Recognition of Gp157 by a minibinder

The surface of Gp157 covered by this 76-residue minibinder comprised an exposed strand edge, a proline-rich loop and a hydrophobic patch beside a helix. All structures and binding outcomes described here were computed predictions, and none was measured in an assay.

Target sequence: MNVKCIRFLSAENIVADLVEETDDYITIRDAIVAMPIEDGSKVGFAPFAPLQDPNESELTIPKSMVMYITKVAPNLEEQYNSMFQRIVAPNKKIIV

Starting binder sequence: GIRGFKVKETPDGFPVPVFIFDEGGSSDITVEEVERMLRELREAYRRTPNKSSTLRKLFESAERQLEERLRELLEQ

Here is the predicted structure of the unmutated complex.
């Protein structure tokens, strides 16, 4: 995964897996809106595209909509990974 | 880890879950609060009209984290 913090011109702060970037667009996966809760002591997450087709997880965004793409804070990246990281299948440990 | 959960509506009336996380170290959450959050989470999941892949992962992760929190609290 290539987790980035992305801010759109519409002012959303997005955390997403950056799957592809071209001159004209980016493709992101599992995009969530990150918002500060209270005085920033907590972070709220909500899906960026809650009405997206159930079989889709990617979004293609024109770069003209993107203010910046940057590294995500390490503790936020850890939280993101805990939600979206592919689970290693422990039952493959049949040898146990 | 997960500290809270609430449902807000879009302008079009669709429920959208907001999953609240903190840095950890928040220790005053009760068994009753965790159980309430689990009930609310499961009901929100059932009522959500369109569950994108991303949304399903968020719900599943929140449930997993709340269940782990509950187990920890019951073990004291």
């Amino acid at each position: 995964m290539n987790v980035k913090c992305i801010r759109f011109l519409s002012a959303e702060n997005i955390v997403a897996d950056l799957v592809e970037e071209t001159d004209d667009y980016i493709t992101i996966r599992d995009a969530i809106v990150a918002m500060p809760i209270e005085d920033g002591s907590k972070v709220g997450f909500a899906p960026f595209a809650p009405l997206q087709d159930p079989n889709e997880s990617e979004l293609t965004i024109p770069k003209s909509m993107v203010m910046y793409i940057t590294k995500v804070a390490p503790n936020l990246e850890e939280q993101y990974n805990s939600m979206f990281q592919r689970i290693v299948a422990p039952n493959k440990k049949i040898i146990v | 880890g997960i500290r809270g959960f609430k449902v807000k509506e879009t302008p079009d009336g669709f429920p959208v879950p907001v999953f609240i996380f903190d840095e950890g170290g928040s220790s005053d959450i009760t068994v009753e609060e965790v159980e309430r959050m689990l009930r609310e989470l499961r009901e929100a999941y059932r009522r959500t009209p369109n569950k994108s892949s991303t949304l399903r992962k968020l719900f599943e992760s929140a449930e997993r984290q709340l269940e782990e929190r509950l187990r920890e609290l019951l073990e004291q």

At the outset, binder F19 and F21, in the second strand, made backbone hydrogen bonds with target F45 and V43. The binder's second helix set L58 against target I32, P47, M83 and F84, while binder T54 and K57 engaged target D30. Each candidate was made from, and compared with, the best design so far, called the parent sequence.

1. D22->S left the predicted hold on the target neither tighter nor looser. The aspartate, in the second strand, only grazed target S41 and K42, and serine did likewise while also brushing target Q79. The negative charge apparently contributed little, and the parent sequence was retained.

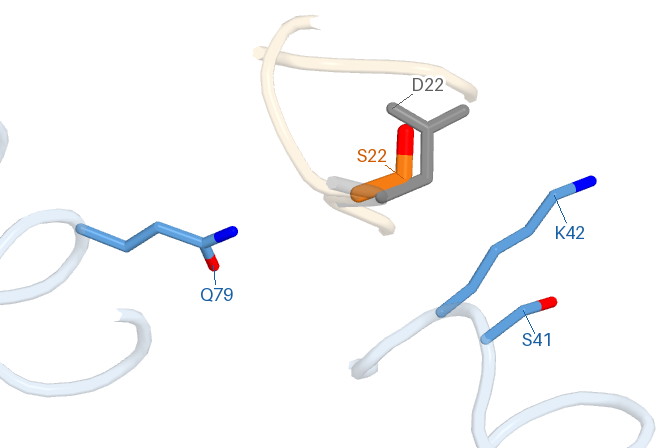
D22->S near target S41, K42 and Q79, with the old side chain gray, the new one orange and target residues blue. In every panel, a dashed line is a polar contact in that particular model; only those that persist from model to model count as bonds in the text.

2. F14->Y, K51->Y, L58->V and S61->P together were unfavorable for predicted binding and were discarded. In the parent sequence, F14 lay against target L51, loop residue K51 skimmed target P54, and L58 and S61 both met target M83. The candidate could not be placed reliably on the target. Proline may have disturbed the second helix, but no single swap could be blamed.

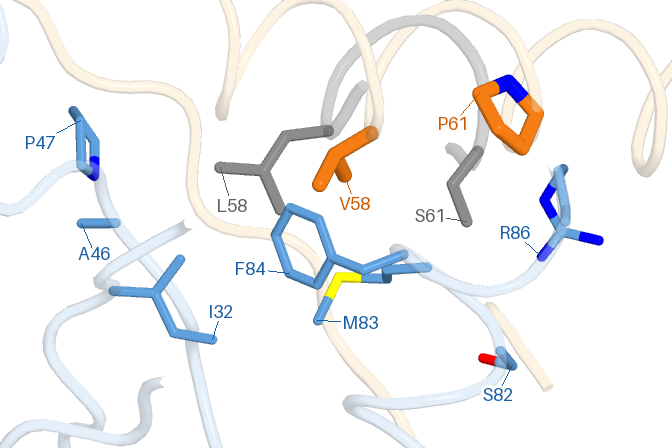
L58->V and S61->P with target residues including I32, P47, M83 and F84.

3. L58->I gave a predicted affinity similar to that of the parent sequence and was not adopted. Isoleucine kept target M83 and F84 but lost I32 and P47, and binder V16 also left target P47. New contacts may have compensated: binder V18 met target M35, and binder S61 hydrogen-bonded to the backbone of target S82.

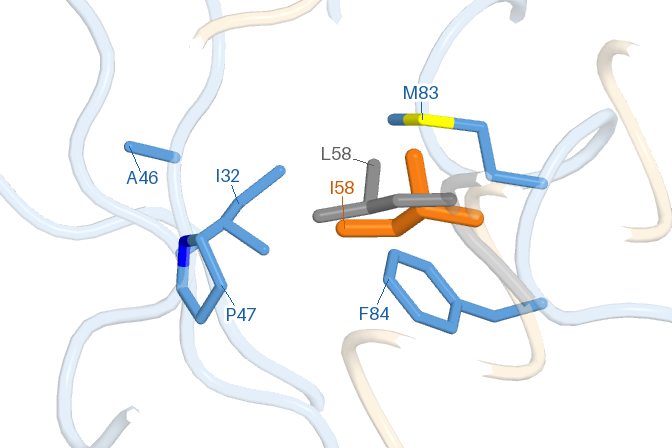
L58->I among target I32, A46, P47, M83 and F84.

4. L58->M tightened the modelled hold and entered the parent sequence. Methionine preserved all of leucine's partners and added target F45 and A46, suggesting that a long, flexible side chain fitted the patch more fully. Binder S61 also gained a hydrogen bond to the backbone of target S82, while binder S53 lost its backbone bond with target P54.

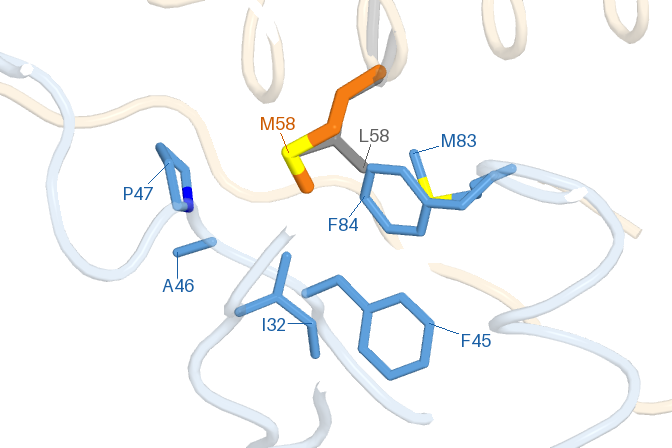
L58->M among target I32, F45, A46, P47, M83 and F84.

5. F21->L, S52->N, R56->I and M58->L were jointly unfavorable for computed binding and were dropped. Beforehand, binder F21 had rested on target F45, Q79 and M83, binder S52 had met target Q52, and binder R56 had bonded to the backbone of target P54. No dependable binding arrangement emerged afterward. Undoing the methionine plausibly contributed, although the effects could not be separated.

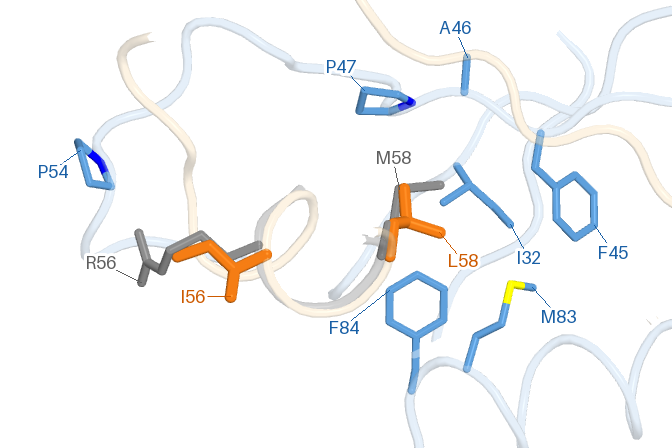
M58->L and R56->I with target residues including I32, F45, P54 and M83.

6. R71->W left the expected affinity about the same, and the parent sequence stood. This arginine, late in the second helix, sat near the like charge of target K93, whereas tryptophan found no lasting partner. Any repulsion it relieved was probably minor.

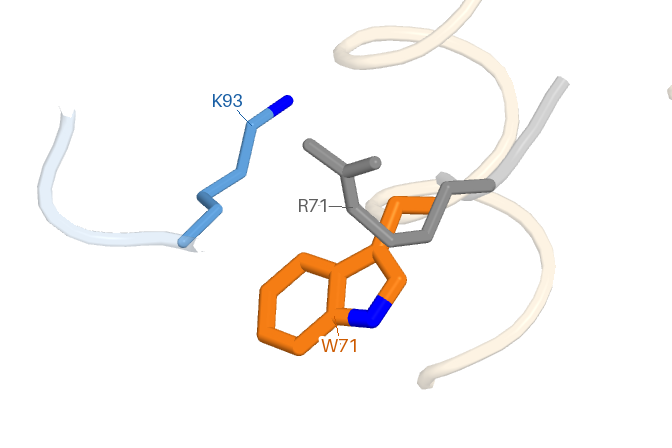
R71->W shown with target K93.

7. E68->F neither tightened nor loosened the predicted hold and was set aside. The glutamate, on the same helix, had formed a salt bridge with target K93, and phenylalanine made no persistent contact in its place. The bridge seemed dispensable, as ion pairs exposed to water often are.

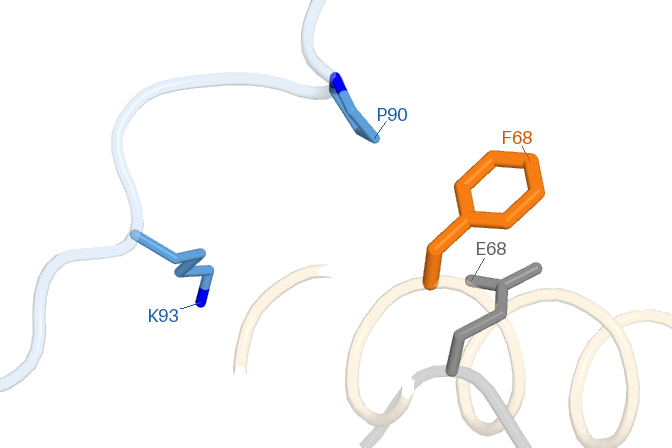
E68->F shown with target P90 and K93.

8. E23->L was favorable for predicted binding and was carried forward. In the loop after the second strand, glutamate had merely brushed target N75 and Q79. Leucine settled against target S41, K42, V43 and N75 and made a backbone hydrogen bond with that serine, so its nonpolar packing may have helped extend the strand pairing. The backbone of binder G1 also bonded to target Q79, and binder S53 regained its bond with target P54.

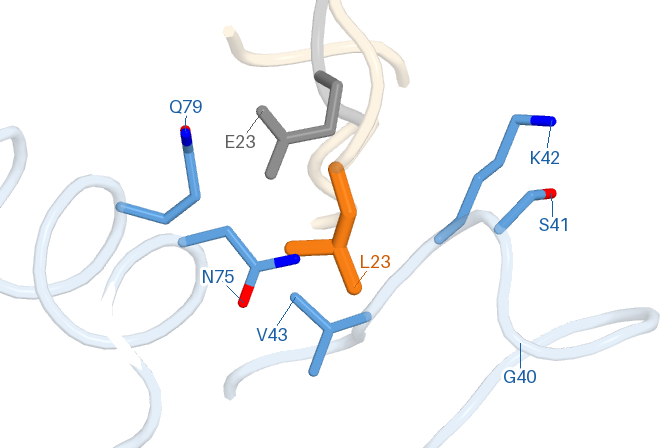
E23->L beside target S41, K42, V43, N75 and Q79.

9. M58->V gave a far lower predicted affinity than the parent sequence and was rejected. Valine retained target M83 and F84 but lost I32, F45, A46 and P47, apparently lacking the reach to span the patch. Binder G1, F19 and L23 also lost contacts with target Q79, M83 and K42, respectively.

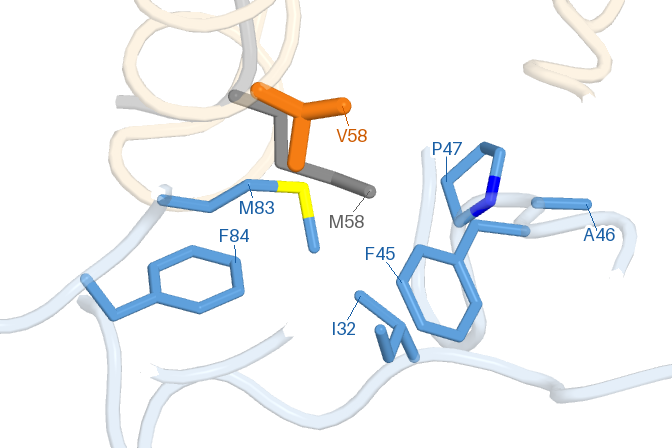
M58->V among target I32, F45, A46, P47, M83 and F84.

10. M58->I made the modelled hold far looser, so methionine stayed. The same contacts disappeared as with valine. Since isoleucine is about as bulky as methionine but branches close to the backbone, shape probably mattered more than volume. Its earlier neutral result had come in a different parent sequence and against leucine, which also missed target F45 and A46.

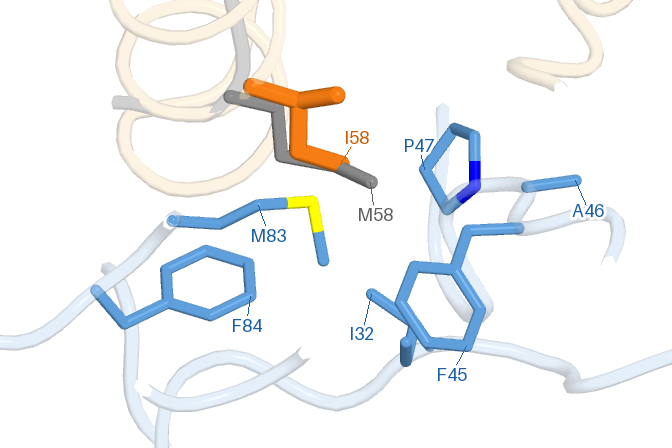
M58->I among target I32, F45, A46, P47, M83 and F84.

11. V18->I, G24->D, S52->T and L55->I were together favorable for computed binding, and all were kept. Binder I18 still met target M35 and G44, and binder D24 only skimmed target S41, as glycine had. Loop residue T52 added target P54 to its contact with Q52, and helix residue I55 added target P50 to P47. Binder N50 gained hydrogen bonds to the backbone of target P50 and Q52, and binder F21 packed against target V43. Closer coverage of the proline-rich loop was a plausible cause, but no swap was tested alone.

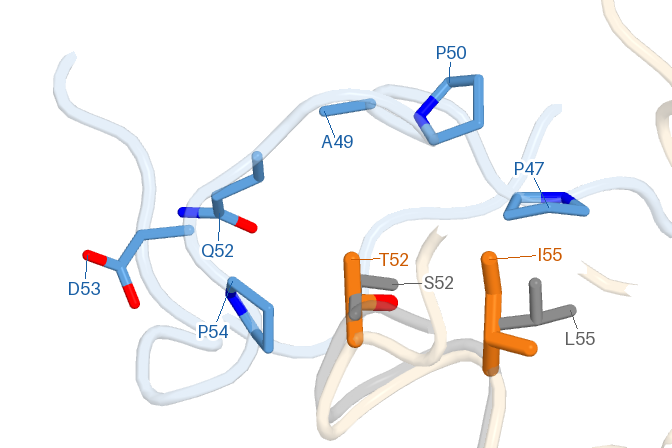
S52->T and L55->I against target residues including P47, P50, Q52 and P54.

12. S53->P gave a similar predicted affinity and was not retained. At the start of the second helix, serine had made a backbone hydrogen bond with target P54. Proline, which has no amide hydrogen, instead lay against target N55, E56 and S57. Binder R56 lost its bond to target P54, and binder F21 its packing against target V43. The new contacts may have balanced these losses.

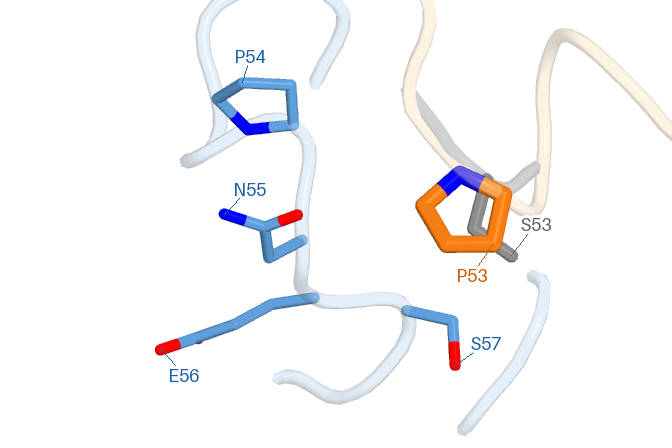
S53->P beside target P54, N55, E56 and S57.

13. R69->L tightened the predicted hold and joined the parent sequence. Neither side chain at this position in the second helix touched the target consistently. A hydrogen bond appeared elsewhere, between binder S27 and target K42, but the contacts did not explain how the swap helped.

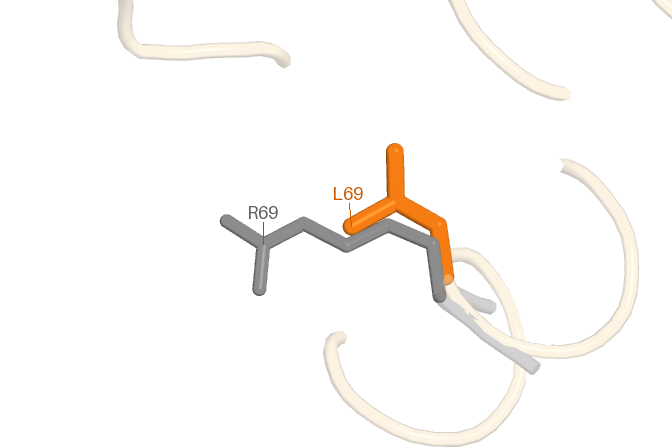
R69->L, with no target residue close enough to be drawn.

14. F14->Y, now on its own, was neutral for modelled binding and was left out. Phenylalanine in the second strand had covered target P50 and L51, whereas tyrosine kept only the latter. Either aromatic ring appeared adequate, with no evident benefit from the hydroxyl.

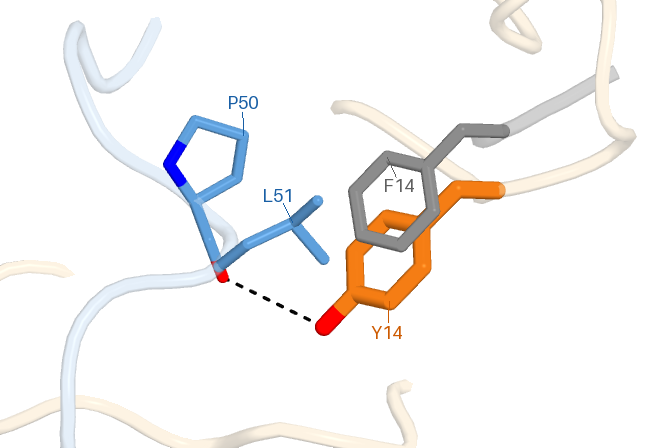
F14->Y beside target P50 and L51.

15. P17->Y left the computed affinity close to that of the parent sequence, which was retained. Proline in the second strand had rested on target P47, while tyrosine only grazed target F45, A46 and P47. Contacts along the target loop shifted too: binder T52, for example, moved from target P54 to P50, and binder S53 traded its bond with target P54 for packing against S57. Gains and losses may have cancelled.

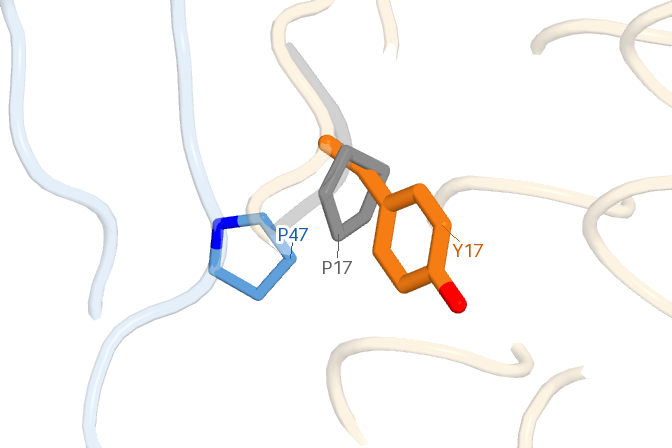
P17->Y beside target P47.

16. L41->N loosened the predicted hold and was discarded. Neither residue at this position in the binder's first helix had a stable target contact, though binder G1 lost its bond to target Q79. Direct contacts offered little explanation; a polar side chain may have disturbed the binder's own packing.

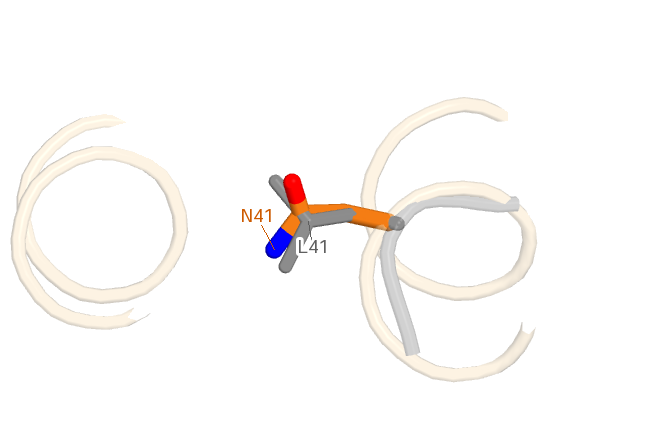
L41->N, with no target residue near enough to be shown.

The best design was candidate 13, which was predicted to bind far better than the starting binder, with a confidently modelled interface. It carried V18->I, E23->L, G24->D, S52->T, L55->I, L58->M and R69->L.

Final binder sequence: GIRGFKVKETPDGFPVPIFIFDLDGSSDITVEEVERMLRELREAYRRTPNKTSTIRKMFESAERQLEELLRELLEQ

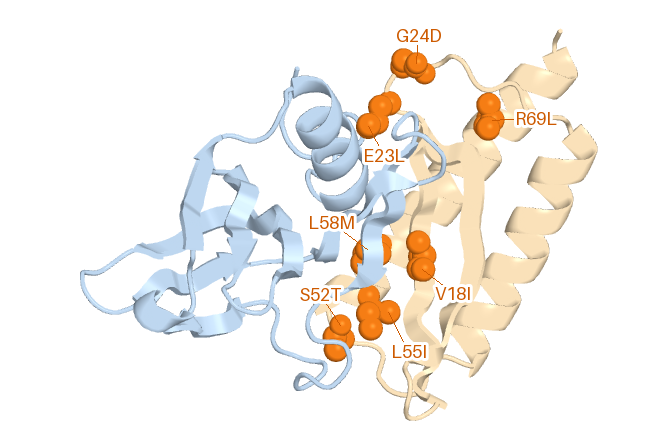
The whole final complex, with the target pale blue, the binder pale orange and side chains that differ from the start as orange spheres.

The predictions favored a binder that paired its backbone with the target's strand edge through F19, F21 and L23, with leucine preferred to glutamate at position 23. At binder position 58 they favored long, unbranched methionine, spanning target I32, F45, A46, P47, M83 and F84. The preferred design covered the proline-rich loop with an aromatic ring at 14, hydrogen bonds from N50, and packing from T52 and I55, the last two supported only as part of a group. Binder T54 and K57 supplied polar partners for target D30, though neither was varied. Leucine was favored at binder positions 41 and 69 despite lying outside the interface. The predictions argued against valine or isoleucine in place of M58 and against asparagine at 41, and showed no gain from large aromatic side chains at 68 or 71.